# A minibinder against the helical surface of RidA

How do you hold on to a surface made largely of alanine? A methyl group offers little to wrap around and cannot form a hydrogen bond, while the charged side chains nearby are already well served by water. That is the problem posed by our site on the enamine deaminase RidA, a member of the YjgF/YER057c/UK114 family.

Here is the target: MQALNPLSIAAPFGRYSHGVATRGAGRLVLTSGQLGLRADGSLPEGALEQARQCFANCAAILAEAGLSARDVLRVNAFVTDRAYFADYMAARDAFLAGVEVLPASTLVIVSGFTRPEFLVEVELTAMERA

And here is the starting binder, 73 residues long: GILEVRFLLPDSKAYAFYFEFLDFAARQKNVKSVRYKMDKDPESGASLAIVTIEAEGSEDLVAKAEELERRRQ

The predicted pose of the binder on its target:
């Protein structure tokens, strides 16, 4: 896995890479978008705790395939309000704290999810390293 | 054998250490499986991660969990 951060464009302003390239054939693992639900179906209050739960759910899915945060190629994230960006980024930065090669990232505002109390959704693309 | 490790997750630092442990476990050749349960600690209300690891020997996993706990405190 190789980060692609051209010096000819503005540097990333957070814990992400502009692009990621991979070599060789590894098992590709994709998560569904994770909403901040706990296993019992309860929902944490607020964007920070929901974002934390989203990444924890993603980590559990990756672990089923023997993967972890360092195997992630791309993070796609969706929030319902600009006010939630900082909370989302704090959760993302904790998830990526030990990662040397940072994934590609997209973060956008959406009008909402299937239930109005959902504030954050996260999906990951990961690949097994050779 | 089977090792269970519990992580109380009250803040960003705790989450970062939890994910660092998961990274470590995923790289260990003696680890056959890692399973997660995310729960809520009834006394504090914080998230509680319960990690169940099937591995041949657990010394490195225990040492890593203890290292992370010392760094957190």
């Amino acid at each position: 896995m190789q980060a692609l951060n051209p010096l000819s464009i503005a540097a990333p302003f957070g814990r992400y890479s502009h692009g990621v390239a991979t070599r060789g054939a590894g098992r590709l693992v994709l998560t569904s978008g994770q909403l901040g639900l706990r296993a019992d179906g309860s929902l944490p209050e607020g964007a920070l705790e929901q974002a934390r739960q989203c990444f924890a759910n993603c980590a559990a899915i990756l672990a089923e395939a023997g993967l972890s945060a360092r195997d992630v190629l791309r993070v796609n994230a969706f929030v319902t309000d600009r006010a939630y960006f900082a909370d989302y980024m704090a959760a993302r930065d904790a998830f990526l704290a030990g990662v040397e090669v940072l994934p590609a990232s997209t973060l956008v505002i959406v009008s909402g999810f299937t239930r109005p109390e959902f504030l954050v959704e996260v999906e990951l693309t990961a690949m097994e390293r050779a | 054998g089977i090792l269970e490790v519990r992580f109380l997750l009250p803040d960003s630092k705790a989450y970062a250490f939890y994910f660092e442990f998961l990274d470590f476990a995923a790289r260990q050749k003696n680890v056959k499986s890692v399973r997660y349960k995310m729960d809520k600690d009834p006394e504090s209300g914080a998230s509680l991660a319960i990690v169940t690891i099937e591995a041949e020997g657990s010394e490195d996993l225990v040492a890593k969990a203890e290292e992370l706990e010392r760094r957190r405190q």

The binder faces the target with its first helix and second strand. We compare each variant with the working design, meaning the best one so far. All structures and changes in binding are computed, and none is confirmed by measurement.

## Along the first helix

We begin with Y15->W/A26->V, and predicted binding improves. Both positions lie on the binder's helix. Tyrosine 15 rests against target R52, and tryptophan keeps that contact while reaching target A56. Alanine 26 only grazes the target's G66 to S68 loop, whereas valine settles against target A63 and G66.

Both mutations plausibly bury more nonpolar surface, although we cannot divide the credit. The pair enters the working design.

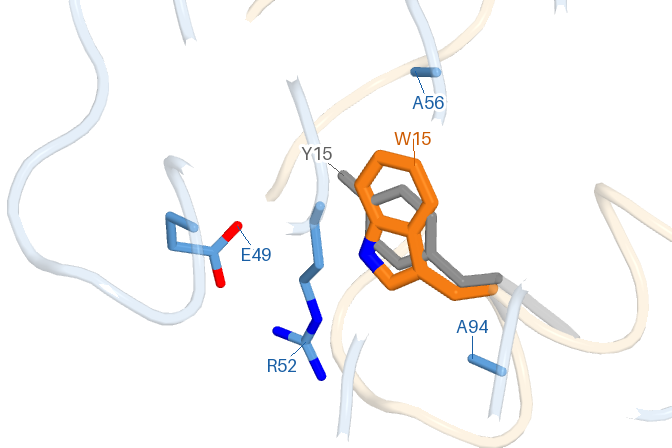
Y15->W, with the old side chain in gray, the new one in orange, and target E49, R52, A56 and A94 in blue. In every panel, a dashed line is a polar contact in that particular model; the description keeps to bonds found in a majority of the models.

When F19->M/R27->Y is introduced, the modelled complex is far weaker. On the binder's helix, F19 covers target F55, A56, A59, A94 and F95, while R27 lies against target R70 and forms a salt bridge with target D71. The variant cannot be placed reliably, so its new contacts are unknown. Losing the ring, the charge or both could be responsible, and we keep neither mutation.

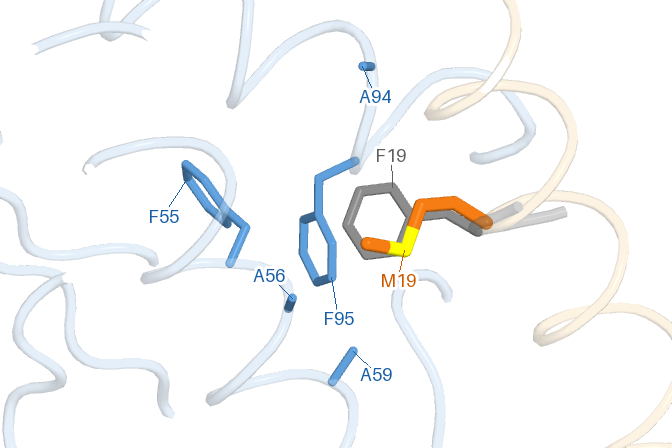
F19->M beside target F55, A56, A59, A94 and F95.

## The margins of the interface

So here's the deal with D11->G/R35->F: it is predicted to bind worse. Binder D11, in a loop, only brushes target R52, and binder R35, on the strand, does the same to target E64. The variant's position is uncertain, and such faint contacts do little to explain the loss. We set it aside.

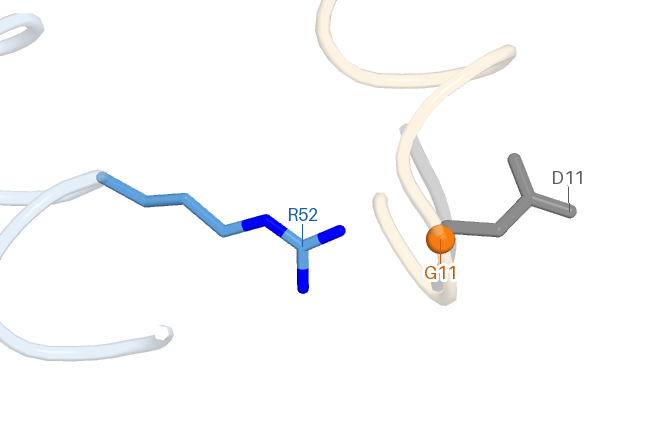
D11->G near target R52.

After D39->L, predicted binding remains comparable. This aspartate on the binder's strand has no consistent partner, and leucine scarcely reaches target R38. Presumably too little is buried to matter, and the aspartate stays.

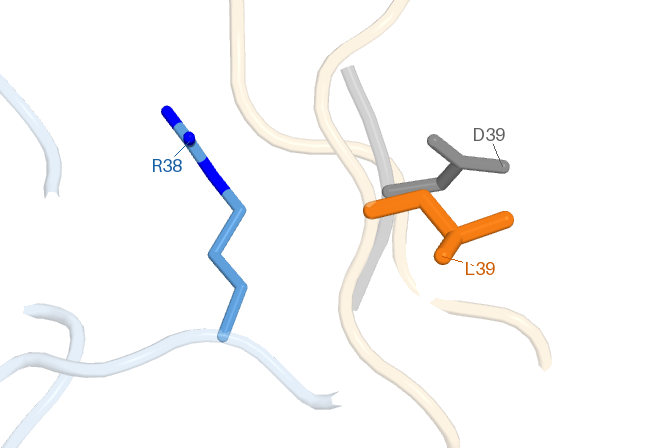
D39->L near target R38.

## The middle of the helix

With D23->S, the computed complex is weaker. Binder D23 lies against target S68 and R70, making a hydrogen bond to the serine and a salt bridge to the arginine. We have no trustworthy placement for the variant, but a short, neutral serine cannot supply that salt bridge, which is a likely cost. We keep D23.

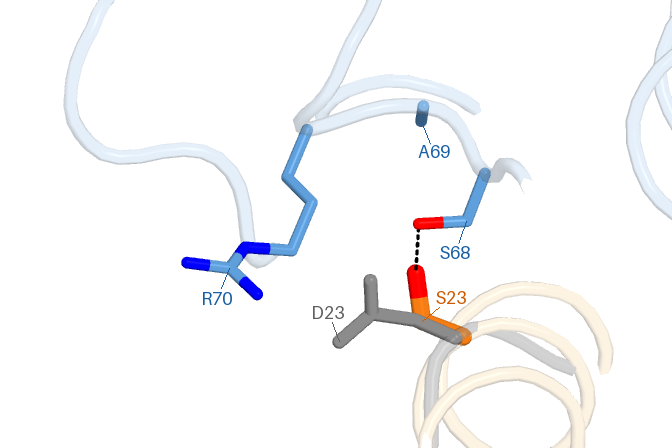
D23->S beside target S68, A69 and R70.

Here's the deal with F19->Y: we expect it to bind better. The ring still contacts target F55, A59 and F95, though no longer A94, and packing against target A56 gives way to a hydrogen bond with its backbone.

Notice the chemistry: even an alanine has polar backbone atoms, and its small side chain leaves them within reach. Tyrosine probably gains by using that backbone while still covering the hydrophobic patch. Y19 joins the working design.

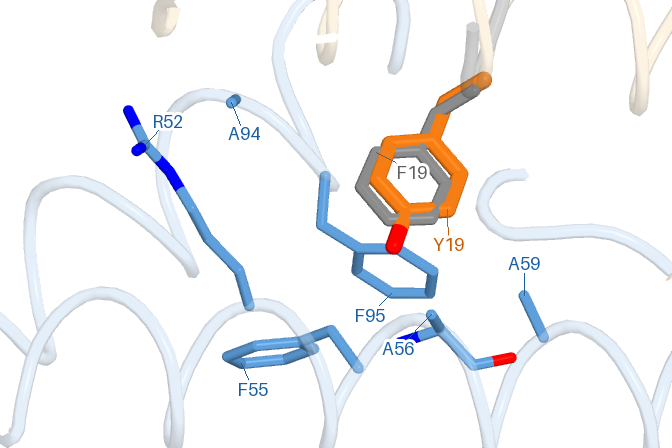
F19->Y among target F55, A56, A59, A94 and F95.

## The second strand

D39->L returns on this updated background, and modelled binding stays comparable. Again, a residue with no lasting contact becomes one that just skims target R38. Binder K40 now leans against that arginine too, without evident benefit, so the working design is unchanged.

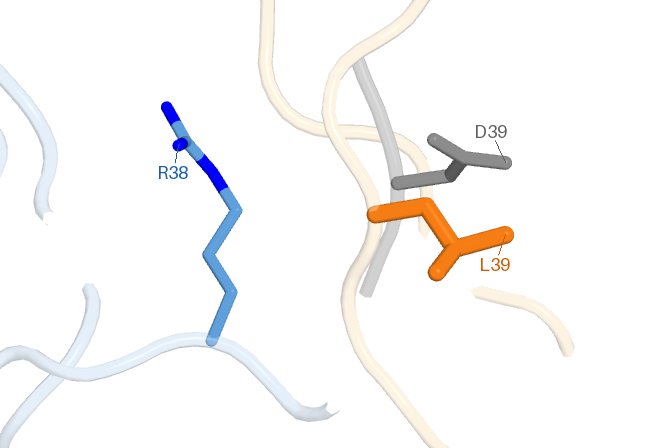
D39->L shown with target R38.

When Y36->P is introduced, the predicted complex is much tighter. Tyrosine 36 contacts target A56 and A60 and hydrogen-bonds to the A56 backbone. Proline gives up that bond and sits against target A60 and A63, while binder M38 gains contact with target A56.

Why might a smaller residue help? Its compact ring may fit this shallow alanine surface more closely, and it restricts the binder's backbone. Binder Y19 also bonds to target A56 already, so a second tyrosine there may be dispensable. These are inferences, but the gain is large, and we carry P36 forward.

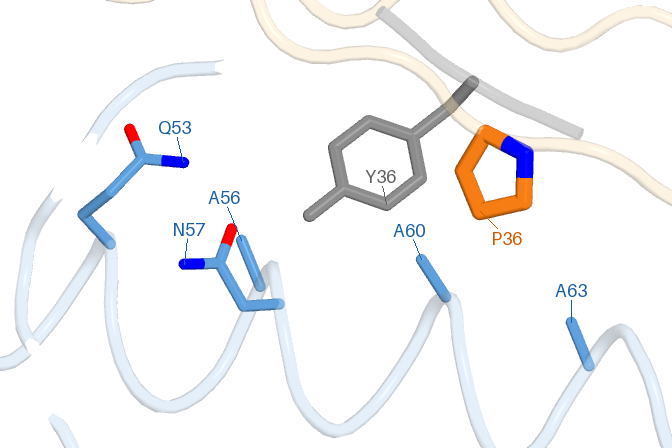
Y36->P facing target Q53, A56, N57, A60 and A63.

So here's the deal with M38->P: it should bind about the same, according to the prediction. Binder M38 touches target Q53 and A56, and proline retains only A56. Elsewhere, binder Y19 picks up target A94, binder K40 meets target R38, and binder S47 hydrogen-bonds to target E49. These changes may offset one another, and we keep methionine.

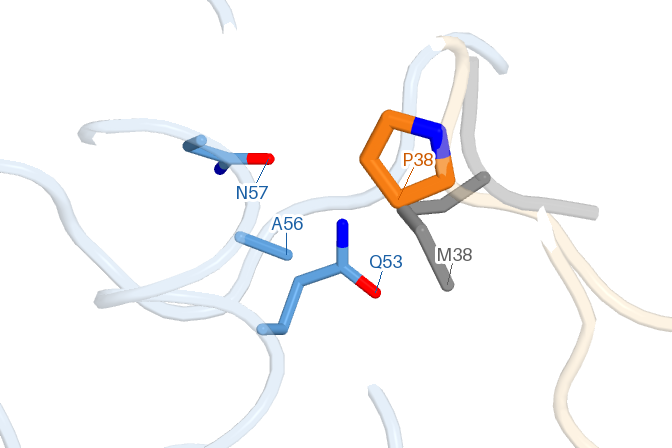
M38->P beside target Q53, A56 and N57.

## The helix face and its neighbours

Predicted binding after A16->L/L22->R deteriorates sharply. Both helix positions start with only glancing contacts, A16 with target A94 and A97, and L22 with target A59. No dependable arrangement emerges for the variant. Leucine might crowd a close approach, or arginine might bring charge into nonpolar surroundings, but we cannot separate the two. Both are dropped.

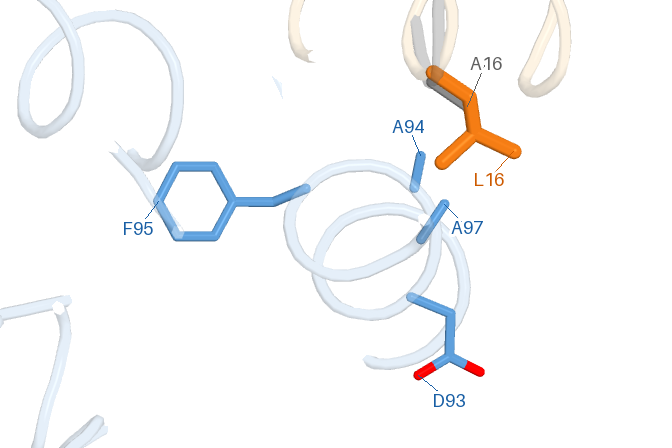
A16->L, with the variant laid onto the earlier design's pose, near target D93, A94, F95 and A97.

When Y19->E is introduced, the modelled complex is far weaker. Glutamate still touches target F95, but it loses target A59 and the hydrogen bond to the A56 backbone. Binder M38 loses that alanine as well. This single mutation shows how much position 19 matters, probably because a carboxylate is costly to pull out of water and covers the patch poorly. Tyrosine stays.

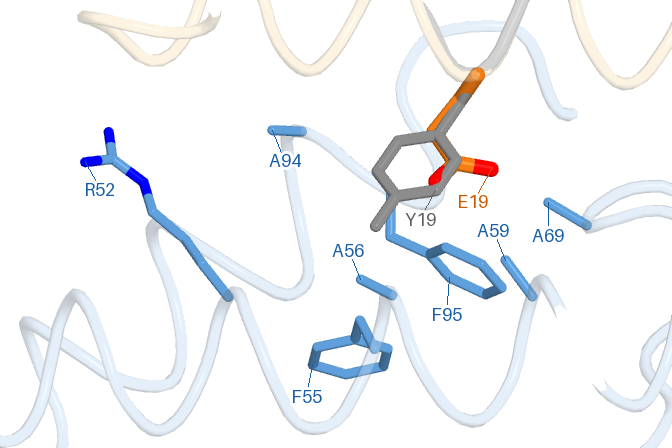
Y19->E among target F55, A56, A59, A94 and F95.

The story with S12->D is that expected binding is about the same. On the binder's helix, a hydrogen bond to target R52 becomes a salt bridge, and binder Y19 gains target A94. An exposed charge pair competes with water, which may explain why the exchange buys nothing. We retain serine.

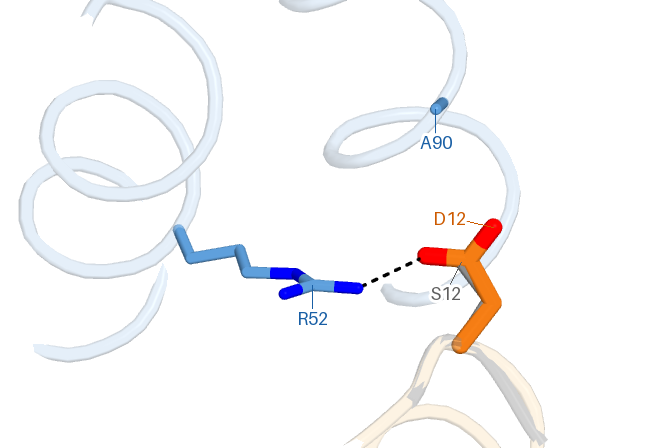
S12->D near target R52 and A90.

After D23->W, computed binding deteriorates. Tryptophan lies against target A59, S68, A69 and F95 and hydrogen-bonds to the F95 backbone. Binder A16 and Y19 also gain target A94, and binder E20 reaches target A97.

But look at the price. Aspartate's hydrogen bond to target S68 and salt bridge to target R70 disappear. Binder R27 loses its own bond to that serine, binder Y19 leaves target A59, and binder M38 leaves target Q53. As with serine at position 23, removing the carboxylate seems costly, and added packing does not repay it. D23 remains.

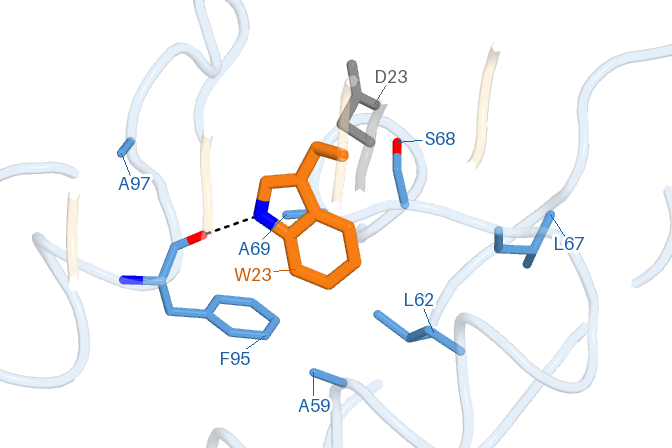
D23->W beside target A59, S68, A69, F95 and A97.

With S12->Y, the predicted complex is about as tight as before. The binder trades its hydrogen bond to target R52 for one to the backbone of target D93, and the ring rests on target D93 and A94. Binder Y19 also reaches that alanine. Position 12 appears to have interchangeable options, so we leave it as serine.

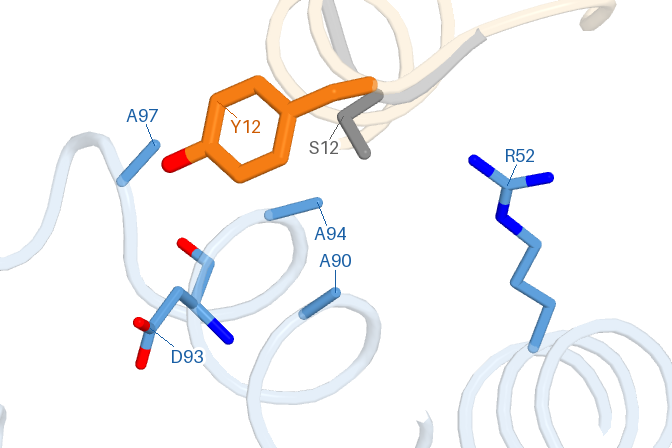
S12->Y near target R52, A90, D93 and A94.

## Across the helix and sheet

So here's the deal with Y19->L/M38->W: it is predicted to bind far worse. In the working design, Y19 bonds to target A56 and covers target A59 and F95, while M38 meets target Q53 and A56. How the variant would sit is unclear. Leucine lacks both ring and hydroxyl, and tryptophan may be too bulky, but neither can be blamed alone. We discard the pair.

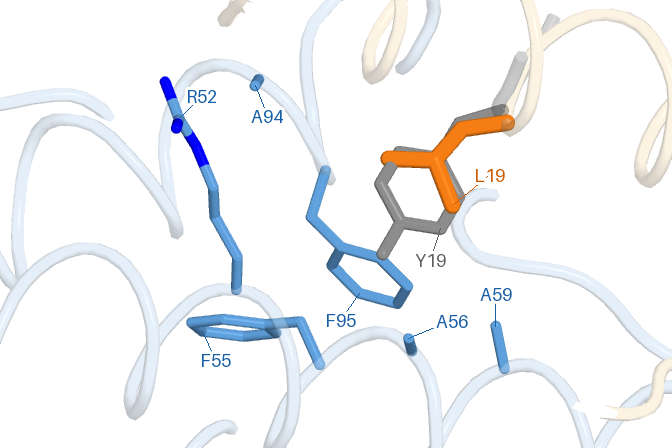
Y19->L among target F55, A56, A59, A94 and F95.

Modelled binding after S12->D/L48->E remains comparable. Aspartate again turns the hydrogen bond with target R52 into a salt bridge. Position 48, on the binder's third strand, makes no persistent target contact as either leucine or glutamate. Neither mutation is adopted.

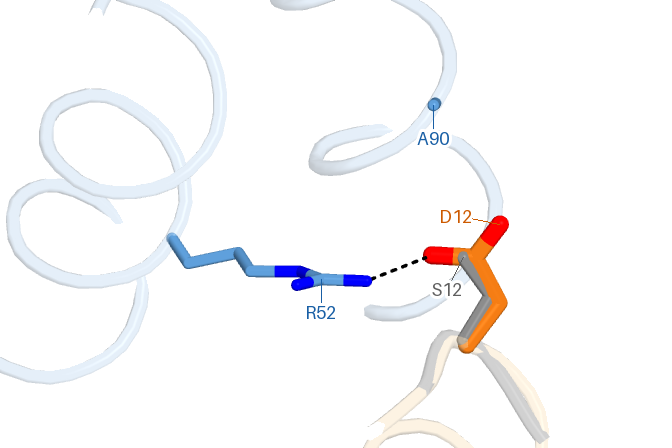
S12->D shown with target R52 and A90.

When R27->G/M38->H is introduced, the computed complex is weaker. Binder R27 lies against target R70 despite their like charges, hydrogen-bonds to target S68 and pairs with target D71. Glycine leaves only a faint touch on R70. On the strand, histidine keeps methionine's contact with target A56 but loses Q53.

Binder A16 gains target A94, binder V26 gains target L67, and binder D23 bonds to the backbone of target R70, while binder Y19 loses target A59. The missing arginine contacts and glycine's poor helix propensity are plausible causes, though histidine may contribute. We keep the working design.

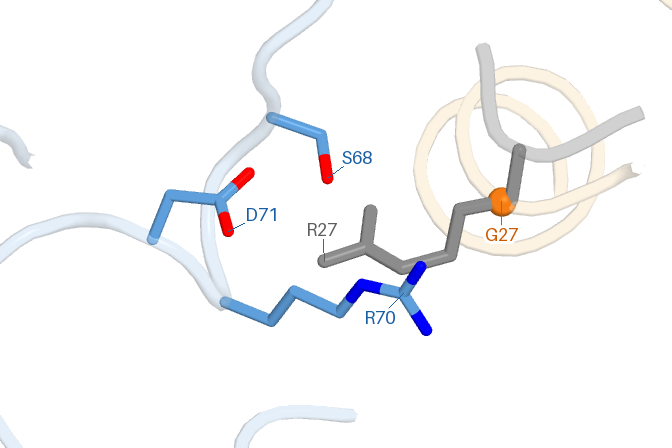
R27->G beside target S68, R70 and D71.

And the deal with K40->P is that predicted binding is about the same. This lysine on the binder's strand sits near the positive charge of target R38, and proline replaces that encounter with simple packing. The repulsion may be mild, since both long side chains can move in water. Lysine stays.

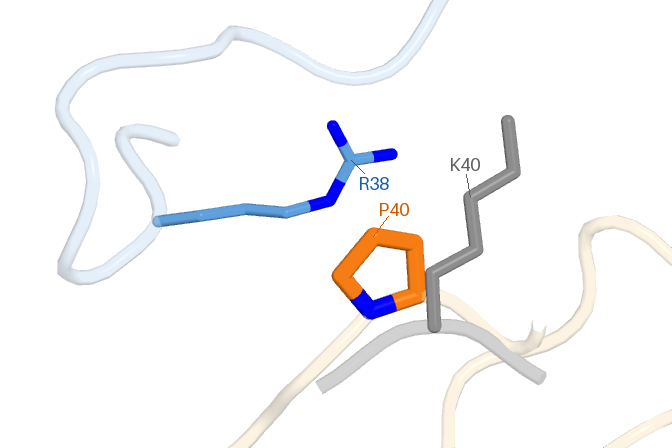
K40->P near target R38.

## The whole interface

The best design overall carries Y15->W/F19->Y/A26->V/Y36->P. It is predicted to bind far better than the start, and its interface is modelled with confidence.

Here is its sequence: GILEVRFLLPDSKAWAFYYEFLDFAVRQKNVKSVRPKMDKDPESGASLAIVTIEAEGSEDLVAKAEELERRRQ

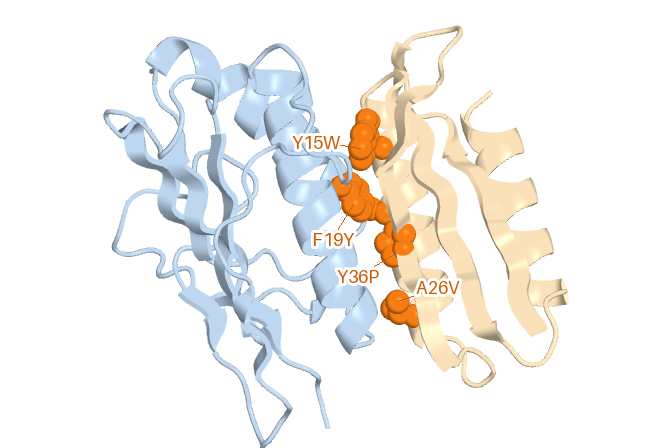
The whole final complex, with the target in pale blue, the binder in pale orange, and side chains that differ from the start as orange spheres.

So what does this target want? At the centre, the predictions favor tyrosine at binder position 19, covering target A59 and F95 while bonding to the A56 backbone. On the strand, they favor a compact proline at 36 against target A60 and A63, flanked by binder V34 and M38. Tryptophan at 15 and valine at 26 are favored as a pair. At the polar edge, they favor aspartate at 23 for target S68 and R70 and, less certainly, arginine at 27 for target D71.

Binder positions 12, 39, 40 and 48 tolerate the mutations tried without a predicted gain. The predictions argue against glutamate at 19 and against trading away the carboxylate at 23. With evidence only from paired mutations, they also suggest caution about aliphatic residues at 19, bulk at 16 or 38, and charge at 22. On this shallow surface, they favor a close nonpolar fit supported by well-placed polar groups.